Mutations in a minibinder against ribosome-binding factor A

The target is ribosome-binding factor A from Actinomycetota, a protein that helps the small ribosomal subunit mature. The site spans exposed strands, a neighbouring helix and the loops around them.

Target sequence: MPKDFPRADRVERLAREVLGEAISGLKDPRIGFATVTSVRVSPDLRRARAWVSILGGDDEREATMDALRHATPHLRSVLGREVRLRHTPQLEFLEDESAARGARIDEVLRGDARATADGTDAGPPGAGGEDGA

The 63-residue starting binder: QEPAEAELLRLAEFAIMNVREYGDPAAPRQLFKQFRRKMEDKLSEKELEDHRKLLMRRVAEAQ

Predicted complex (target, then binder):
Amino acid sequence: MPKDFPRADRVERLAREVLGEAISGLKDPRIGFATVTSVRVSPDLRRARAWVSILGGDDEREATMDALRHATPHLRSVLGREVRLRHTPQLEFLEDESAARGARIDEVLRGDARATADGTDAGPPGAGGEDGA
Amino acid sequence: QEPAEAELLRLAEFAIMNVREYGDPAAPRQLFKQFRRKMEDKLSEKELEDHRKLLMRRVAEAQ
């Protein structure tokens, strides 16, 4: 990649914004309330994965994901136009289920015991969670 | 009318969560655009404005 072109992180942030706005403009009634929470772009900029958090139960989330997949060619076109990449990446949408809530859940699914780390996890004492009593 | 308000309040909590968890200040505006499109055939313009105000108030309270 040319040095004066933004790195993958900058492309990822811009793509998140562009895709979130484009999704908000879609007219398909099957699409529930959705936000783009993360975008990852491969180092060669040929593939982009966008995680989407969706409000609702299983049926609503599945219908939304199906509609986003149907709209993917259109959304890919918007991405290529707005981000101005040499090659428009292939676009794939993934559901950000509890992964939106937990990178830790992602680690568990990878099979890492992970327990360890900084065990002081004794919940944060400041907020409302300490019932101390 | 009450069902629409209940949906908006659930949307507001979702919007607040997205602002807090992902630092996405555009989420409330984007989500209300989605709400507007879904409800424009069911709510008057005045009712939509009232719902916008409610959403914005909830988001502001969460700051």
């Amino acid at each position: 990649m040319p040095k004066d072109f933004p790195r993958a992180d900058r492309v990822e942030r811009l793509a998140r914004e562009v895709l979130g706005e484009a999704i908000s403009g879609l007219k398909d009634p099957r699409i529930g309330f959705a936000t783009v929470t993360s975008v990852r772009v491969s180092p060669d900029l040929r593939r982009a994965r966008a995680w989407v958090s969706i409000l609702g139960g299983d049926d609503e989330r599945e219908a939304t994901m199906d509609a986003l997949r149907h709209a993917t060619p259109h959304l890919r076109s918007v991405l290529g136009r707005e981000v101005r990449l040499r090659h428009t990446p292939q676009l794939e949408f993934l559901e950000d289920e509890s992964a939106a809530r937990g990178a830790r859940i992602d680690e568990v699914l990878r099979g890492d015991a992970r327990a360890t780390a900084d065990g002081t996890d004794a919940g944060p004492p400041g907020a409302g969670g300490e019932d101390g009593a | 009318q009450e069902p629409a308000e209940a949906e908006l309040l659930r949307l507001a909590e979702f919007a607040i969560m997205n602002v807090r968890e992902y630092g996405d200040p555009a989420a409330p505006r984007q989500l209300f655009k989605q709400f507007r499109r879904k409800m424009e055939d069911k709510l008057s313009e005045k009712e939509l404005e009232d719902h916008r105000k409610l959403l914005m108030r909830r988001v502001a309270e969460a700051q």

The binder's first helix lies across the target's strands, near Phe33, Thr35 and Ser53 to Leu55. Its second helix runs from target Glu21 and Ser24 toward Phe33. Nothing here is measured in the lab: both the structures and the effects of mutations are computed. Every mutation is in the binder, and each mutant is made from, and compared with, the best design so far.

1. Leu11Phe + Gln34Met changes both helices. Leu11 rests against target Phe33, while Gln34 touches the same ring and hydrogen-bonds to target Ser24 and the Ala34 backbone. The predicted verdict is a badly impaired binder. No reliable pose emerges. Methionine cannot replace the amide's hydrogen bonds, and phenylalanine may crowd the target's ring, but their effects cannot be separated here.

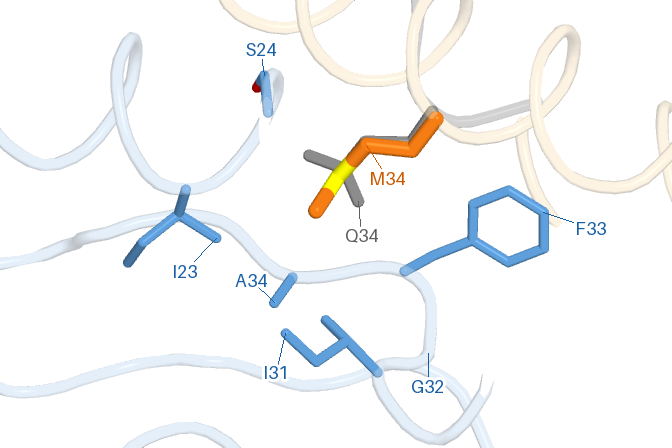
Gln34Met is overlaid on the earlier pose, with the old side chain gray, the new one orange and target residues, including Ser24, Phe33 and Ala34, blue. Throughout, dashed lines are the polar contacts of just the one model drawn; the text goes by what most predictions agree on, which may be fewer bonds.

2. Phe14Leu replaces a first-helix ring that lies over target Ser53, Ile54 and Leu55. In the prediction, this renders the binder less sticky toward the target. Leucine keeps target Leu55 and picks up Phe33 but leaves Ser53 and Ile54, so it probably covers the strand less well than a broad ring does.

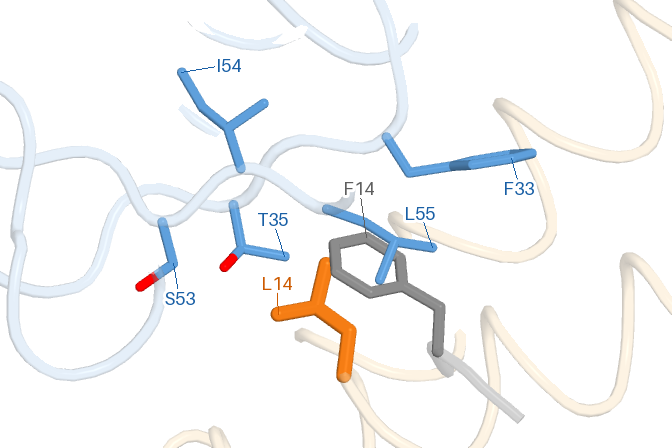
Phe14Leu is shown with target Phe33, Thr35, Ser53, Ile54 and Leu55.

3. Gln30His + Leu31Trp alters neighbours in the second helix. Gln30 sits against target Gly20 and hydrogen-bonds with Glu21 and Ser24, while Leu31 meets target Phe33 and Thr35. Owing to the pair, the modelled complex weakens sharply. The binder can no longer be placed with confidence. Tryptophan may be too bulky, histidine may miss glutamine's polar partners, or both.

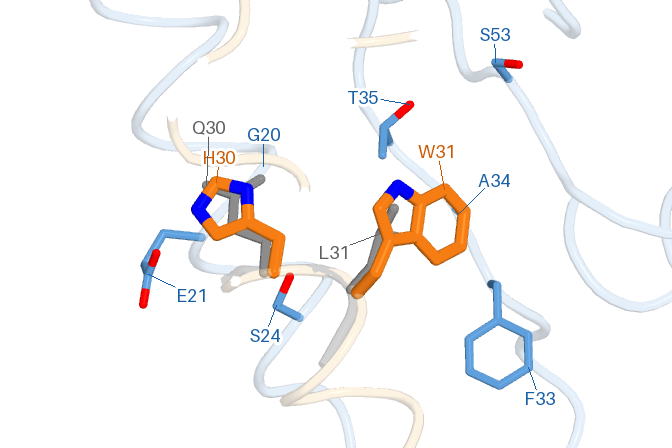
Gln30His + Leu31Trp is laid onto the earlier pose beside target Gly20, Glu21, Ser24, Phe33 and Thr35.

4. Phe35Asp puts an acid where a second-helix ring meets target Phe33. The computed result is a severely impaired binder. There is no trustworthy pose to inspect, but the likely cost is lost aromatic packing, together with the penalty for stripping water from a carboxylate beside a nonpolar surface.

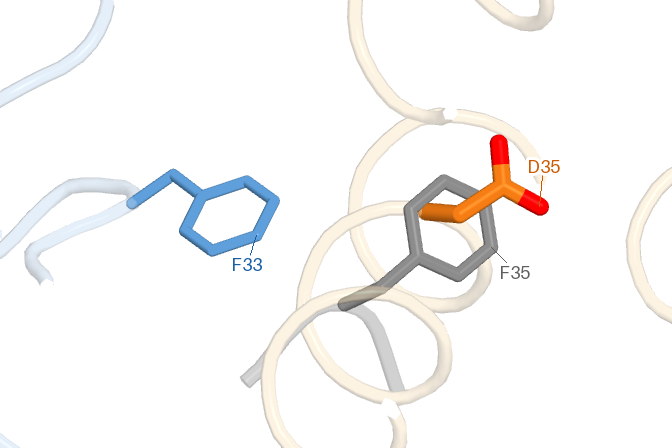
Phe35Asp is shown beside target Phe33.

5. Arg10Lys + Leu11Lys changes the first helix, where Arg10 only grazes target Leu55 and Leu11 leans on target Phe33. Together they are predicted to make the binder far less sticky. Its position becomes uncertain. The first swap is conservative, so I suspect the new charge at position 11, although this mutant does not isolate it.

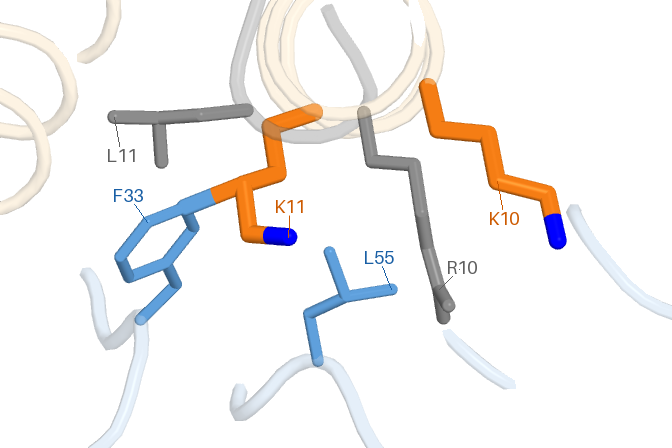
Arg10Lys + Leu11Lys appears with target Phe33 and Leu55.

6. Phe35Leu + Lys38Glu replaces second-helix residues that both touch target Phe33. Lys38 also lies along target Gly32 and hydrogen-bonds to the Ile31 backbone. With these mutations, the predicted complex weakens greatly. Leu35 still reaches the target's ring, but Glu38 merely brushes the target, and binder Gln30 and Gln34 lose their hydrogen bonds with target Ser24. Glutamate cannot donate to a backbone carbonyl as lysine can, and the smaller leucine may add to the loss.

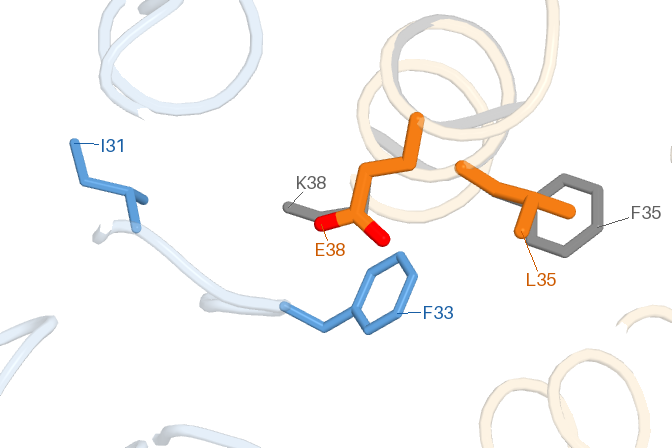
Phe35Leu + Lys38Glu is shown near target Ile31 and Phe33, with the old binder laid onto the new pose.

7. Phe14Asp + Arg37Ser removes the ring over target Ser53 to Leu55, along with a second-helix arginine that touches target Gly25 and hydrogen-bonds to the Ser24 backbone. The verdict from the calculation is a much poorer binder. No dependable arrangement is found. Since even leucine falls short at position 14, aspartate plausibly costs more, and serine may be too short to take over from arginine.

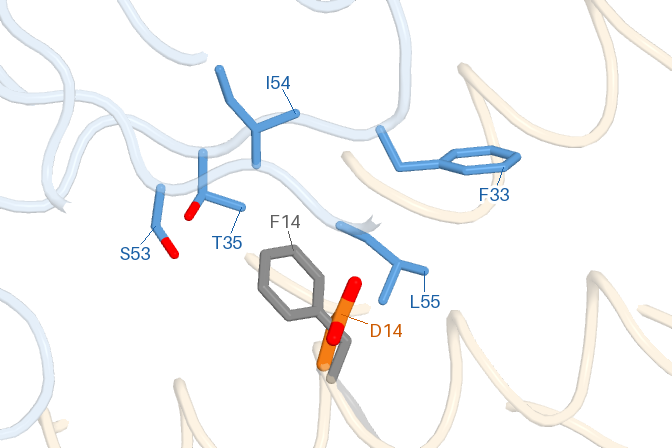
Phe14Asp is overlaid on the earlier pose near target Phe33, Thr35 and Ser53 to Leu55.

8. Gln1Pro changes the binder's N-terminal residue, which makes no lasting contact with the target. This leaves predicted stickiness about where it was. Proline also stays clear of the interface, which presumably explains the indifference. The mutation is not kept, and the starting sequence remains the best design so far.

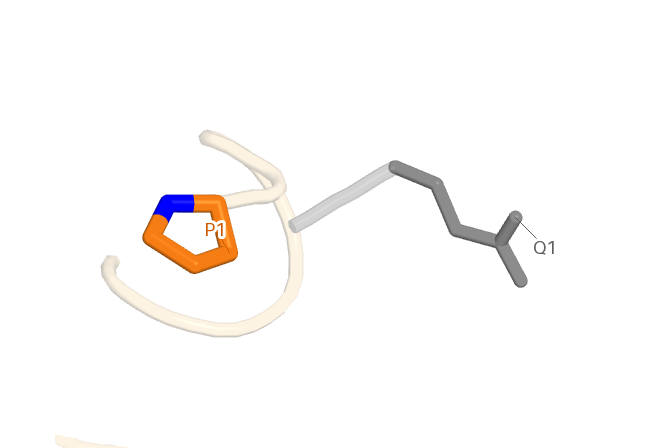
Gln1Pro is shown with the old binder laid onto the new pose and no target residue near enough to draw.

9. Leu11Phe + Asn18Gln enlarges two first-helix residues, the leucine against target Phe33 and an asparagine that hydrogen-bonds to target Thr35. As a result, the computed complex weakens. Phe11 still touches target Phe33, and Gln18 lies against target Thr35 while bonding to Ser53. Binder Arg10 and Phe14 also gain packing, so the contacts alone do not explain the decline.

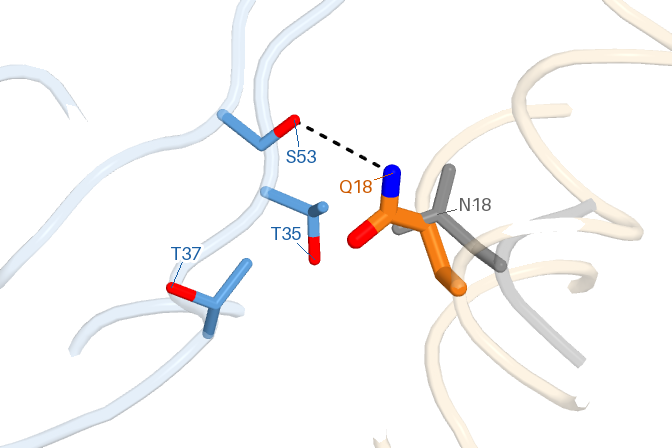
Asn18Gln is shown with target Thr35, Thr37 and Ser53.

10. Met17Lys adds a charge at a first-helix position with no consistent partner on the target. The prediction is an essentially equivalent binder, and the mutation is not carried forward. Lysine skims target Ser98 and Gly102. Binder Asp24 loses its salt bridge to target Arg16, and binder Gln30 and Gln34 lose their hydrogen bonds with target Ser24, which suggests that these links are dispensable.

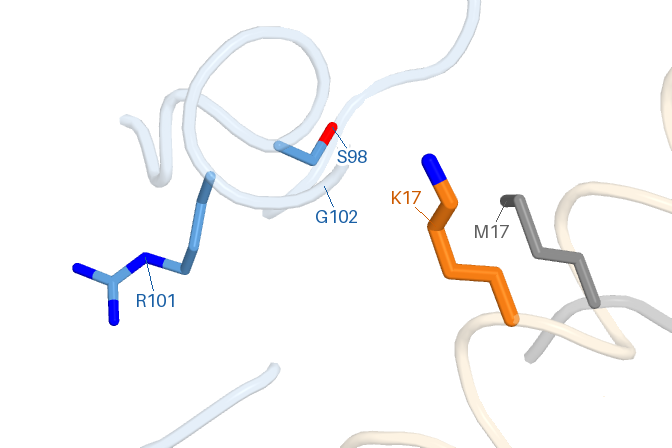
Met17Lys appears beside target Ser98, Arg101 and Gly102.

11. Leu11Arg + Lys38Met changes two residues that contact target Phe33, the lysine also bonding to the target's Ile31 backbone. The pair renders the modelled binder much less sticky. It has no convincing pose. Arginine brings charge to a nonpolar contact and methionine removes a hydrogen-bond donor, and either could be responsible.

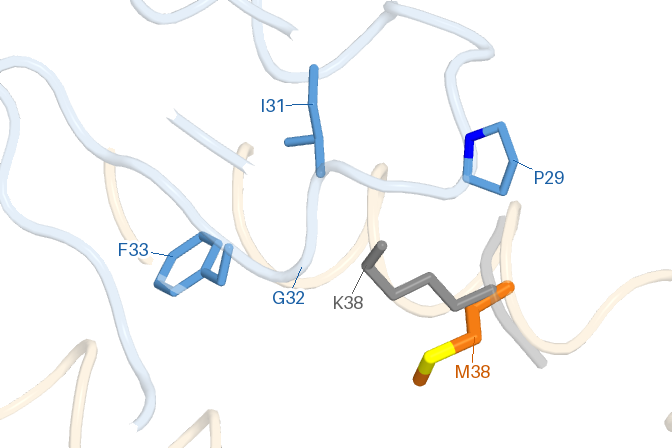
Lys38Met is shown with target Pro29, Ile31, Gly32 and Phe33.

12. Leu11Val shortens the first-helix side chain that rests on target Phe33. Owing to this mutation, the predicted complex strengthens, and the mutant becomes the best design so far. Valine keeps the same partner, so the contacts offer no clear explanation. A compact nonpolar group may simply let the helix settle more comfortably against the ring.

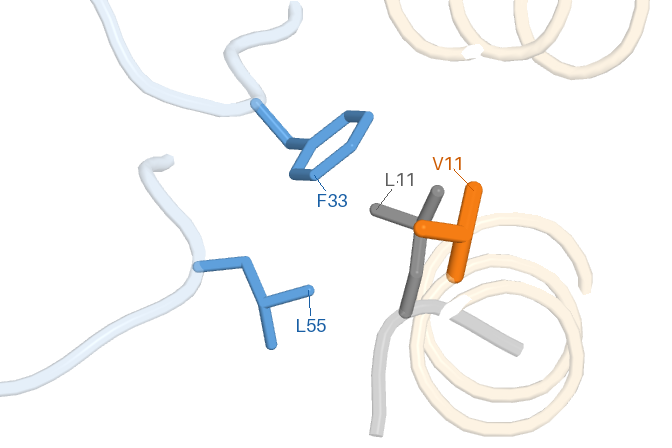
Leu11Val is shown beside target Phe33 and Leu55.

13. Asn18Trp, made with Val11 in place, replaces the amide that touches and hydrogen-bonds to target Thr35. The computed verdict is a heavily impaired binder. Tryptophan lies against target Thr37 and Ser53 instead, and binder Tyr22 loses a hydrogen bond to target Asp96. The indole's packing apparently cannot repay the lost polar contacts.

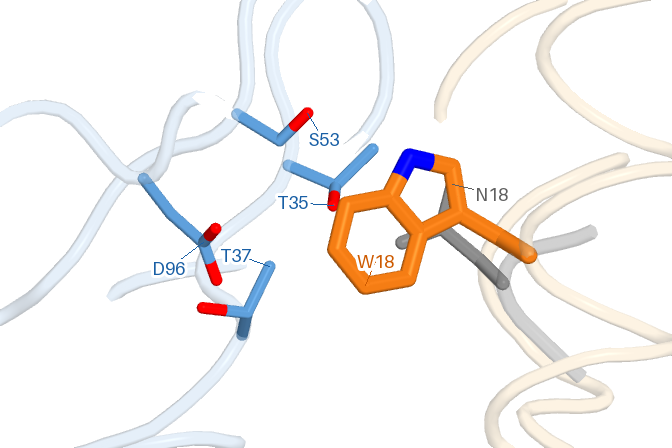
Asn18Trp appears with target Thr35, Thr37, Ser53 and Asp96.

14. Glu21Leu replaces a first-helix acid that has no stable contact with the target. The binder is predicted to be scarcely more or less sticky. Leucine does reach target Ser98 and Ala99, but this peripheral patch seems to offer little, and the mutation is left behind.

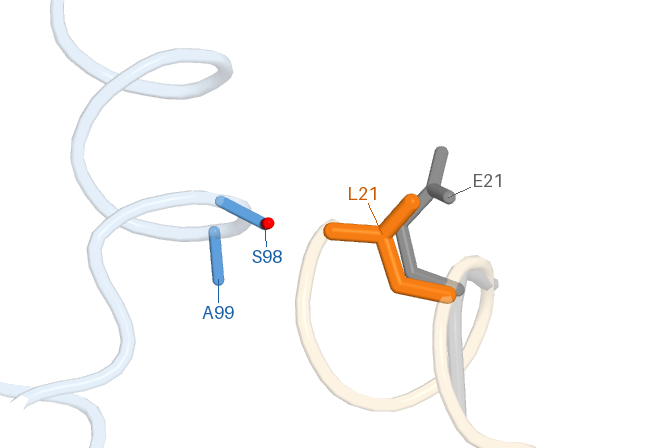
Glu21Leu is shown near target Ser98 and Ala99, with the old binder laid onto the new pose.

15. Asn18Gln, now alongside Val11, adds a methylene to the amide bonded to target Thr35. With this change the modelled complex strengthens, and Gln18 joins the best design so far. Glutamine keeps its hold on target Thr35 and also hydrogen-bonds to Ser53, so its extra reach is a plausible cause. This points to Leu11Phe as the liability in mutant 9, though the two positions may influence each other.

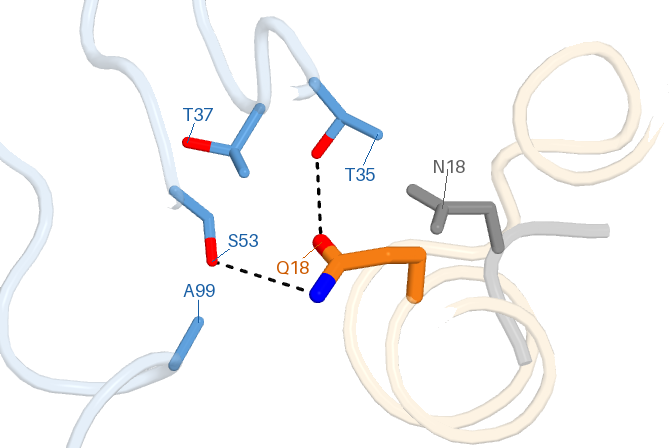
Asn18Gln is shown among target Thr35, Thr37, Ser53 and Ala99.

16. Phe14His substitutes a smaller, more polar ring for the one covering target Ser53, Ile54 and Leu55. The calculation returns an impaired binder. Histidine makes only glancing contact with target Thr35 and Ser53, and binder Gln30 and Gln34 again lose their bonds with target Ser24. Taken with the leucine and aspartate mutants, this suggests that position 14 needs both breadth and hydrophobicity.

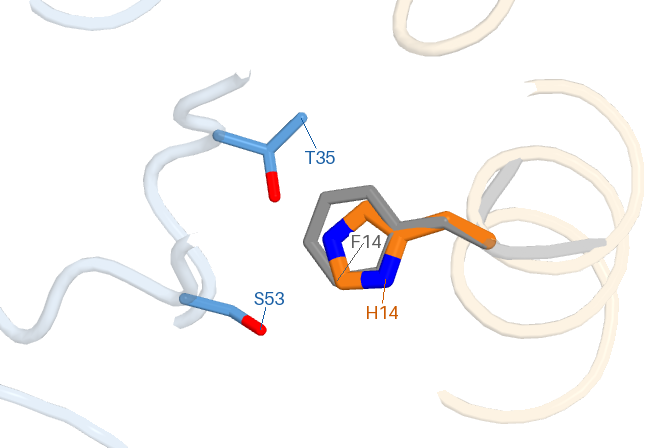
Phe14His is shown beside target Thr35 and Ser53, with the old binder laid onto the new pose.

17. Glu7Leu + Asp24Leu replaces two acids. Glu7, in the first helix, lies against target Phe33, while Asp24, in the connecting loop, now only grazes target Arg16 and Val36. The pair renders the binder stickier in the prediction, and both are kept. Leu7 stays on target Phe33, and Leu24 nestles against target Arg16 and Thr37. Binder Gln34 gains a hydrogen bond to the target's Gly32 backbone, although it and binder Gln30 lose theirs with target Ser24, and binder Gln18 loses its bond to target Ser53. Better nonpolar coverage probably outweighs those losses, but neither leucine can be credited alone.

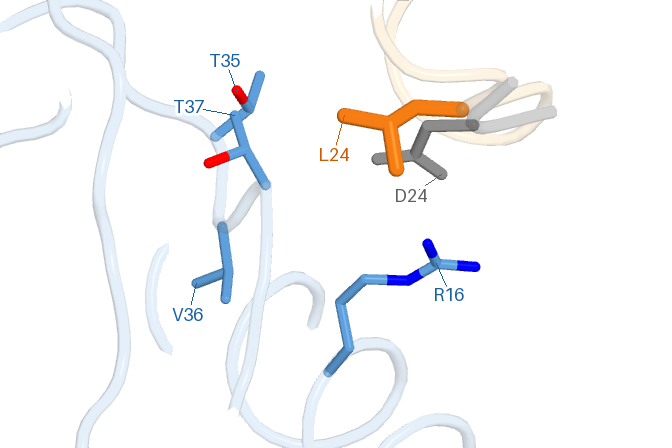
Asp24Leu is shown with target Arg16, Thr35, Val36 and Thr37.

The best design overall carries Glu7Leu + Leu11Val + Asn18Gln + Asp24Leu. It is predicted to bind far better than the starting design, and its interface is modelled with confidence.

Final sequence: QEPAEALLLRVAEFAIMQVREYGLPAAPRQLFKQFRRKMEDKLSEKELEDHRKLLMRRVAEAQ

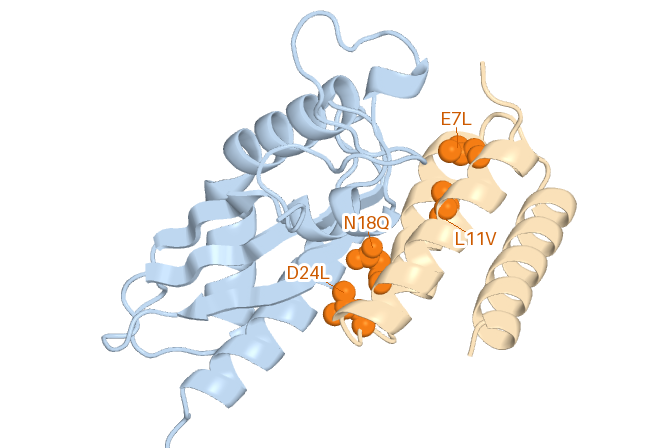
The whole final complex shows the target in pale blue and the binder in pale orange, with side chains that differ from the start as orange spheres.

The predictions favor a binder that surrounds target Phe33 with nonpolar side chains, here Leu7, Val11, Leu31 and Phe35. Position 11 does best with compact valine, while position 14 prefers a broad phenylalanine over target Ser53 to Leu55. A leucine at loop position 24 extends the packing to target Arg16 and Thr37.

Around this core, they favor polar side chains with enough reach. Binder Gln18 bonds to target Thr35, and binder Tyr22 to target Asp96. Binder Gln34, Arg37 and Lys38 bond to the target's backbone, while binder Arg29 and Lys33 pair with target Glu21.

The clearest things to avoid are aspartate at binder position 35, tryptophan at 18 and a smaller or more polar residue at 14. Paired mutations also argue, less directly, against bulk or charge at 11, tryptophan at 31 and replacing the backbone-binding residues at 34, 37 and 38. The changes tried at positions 1, 17 and 21 make little predicted difference.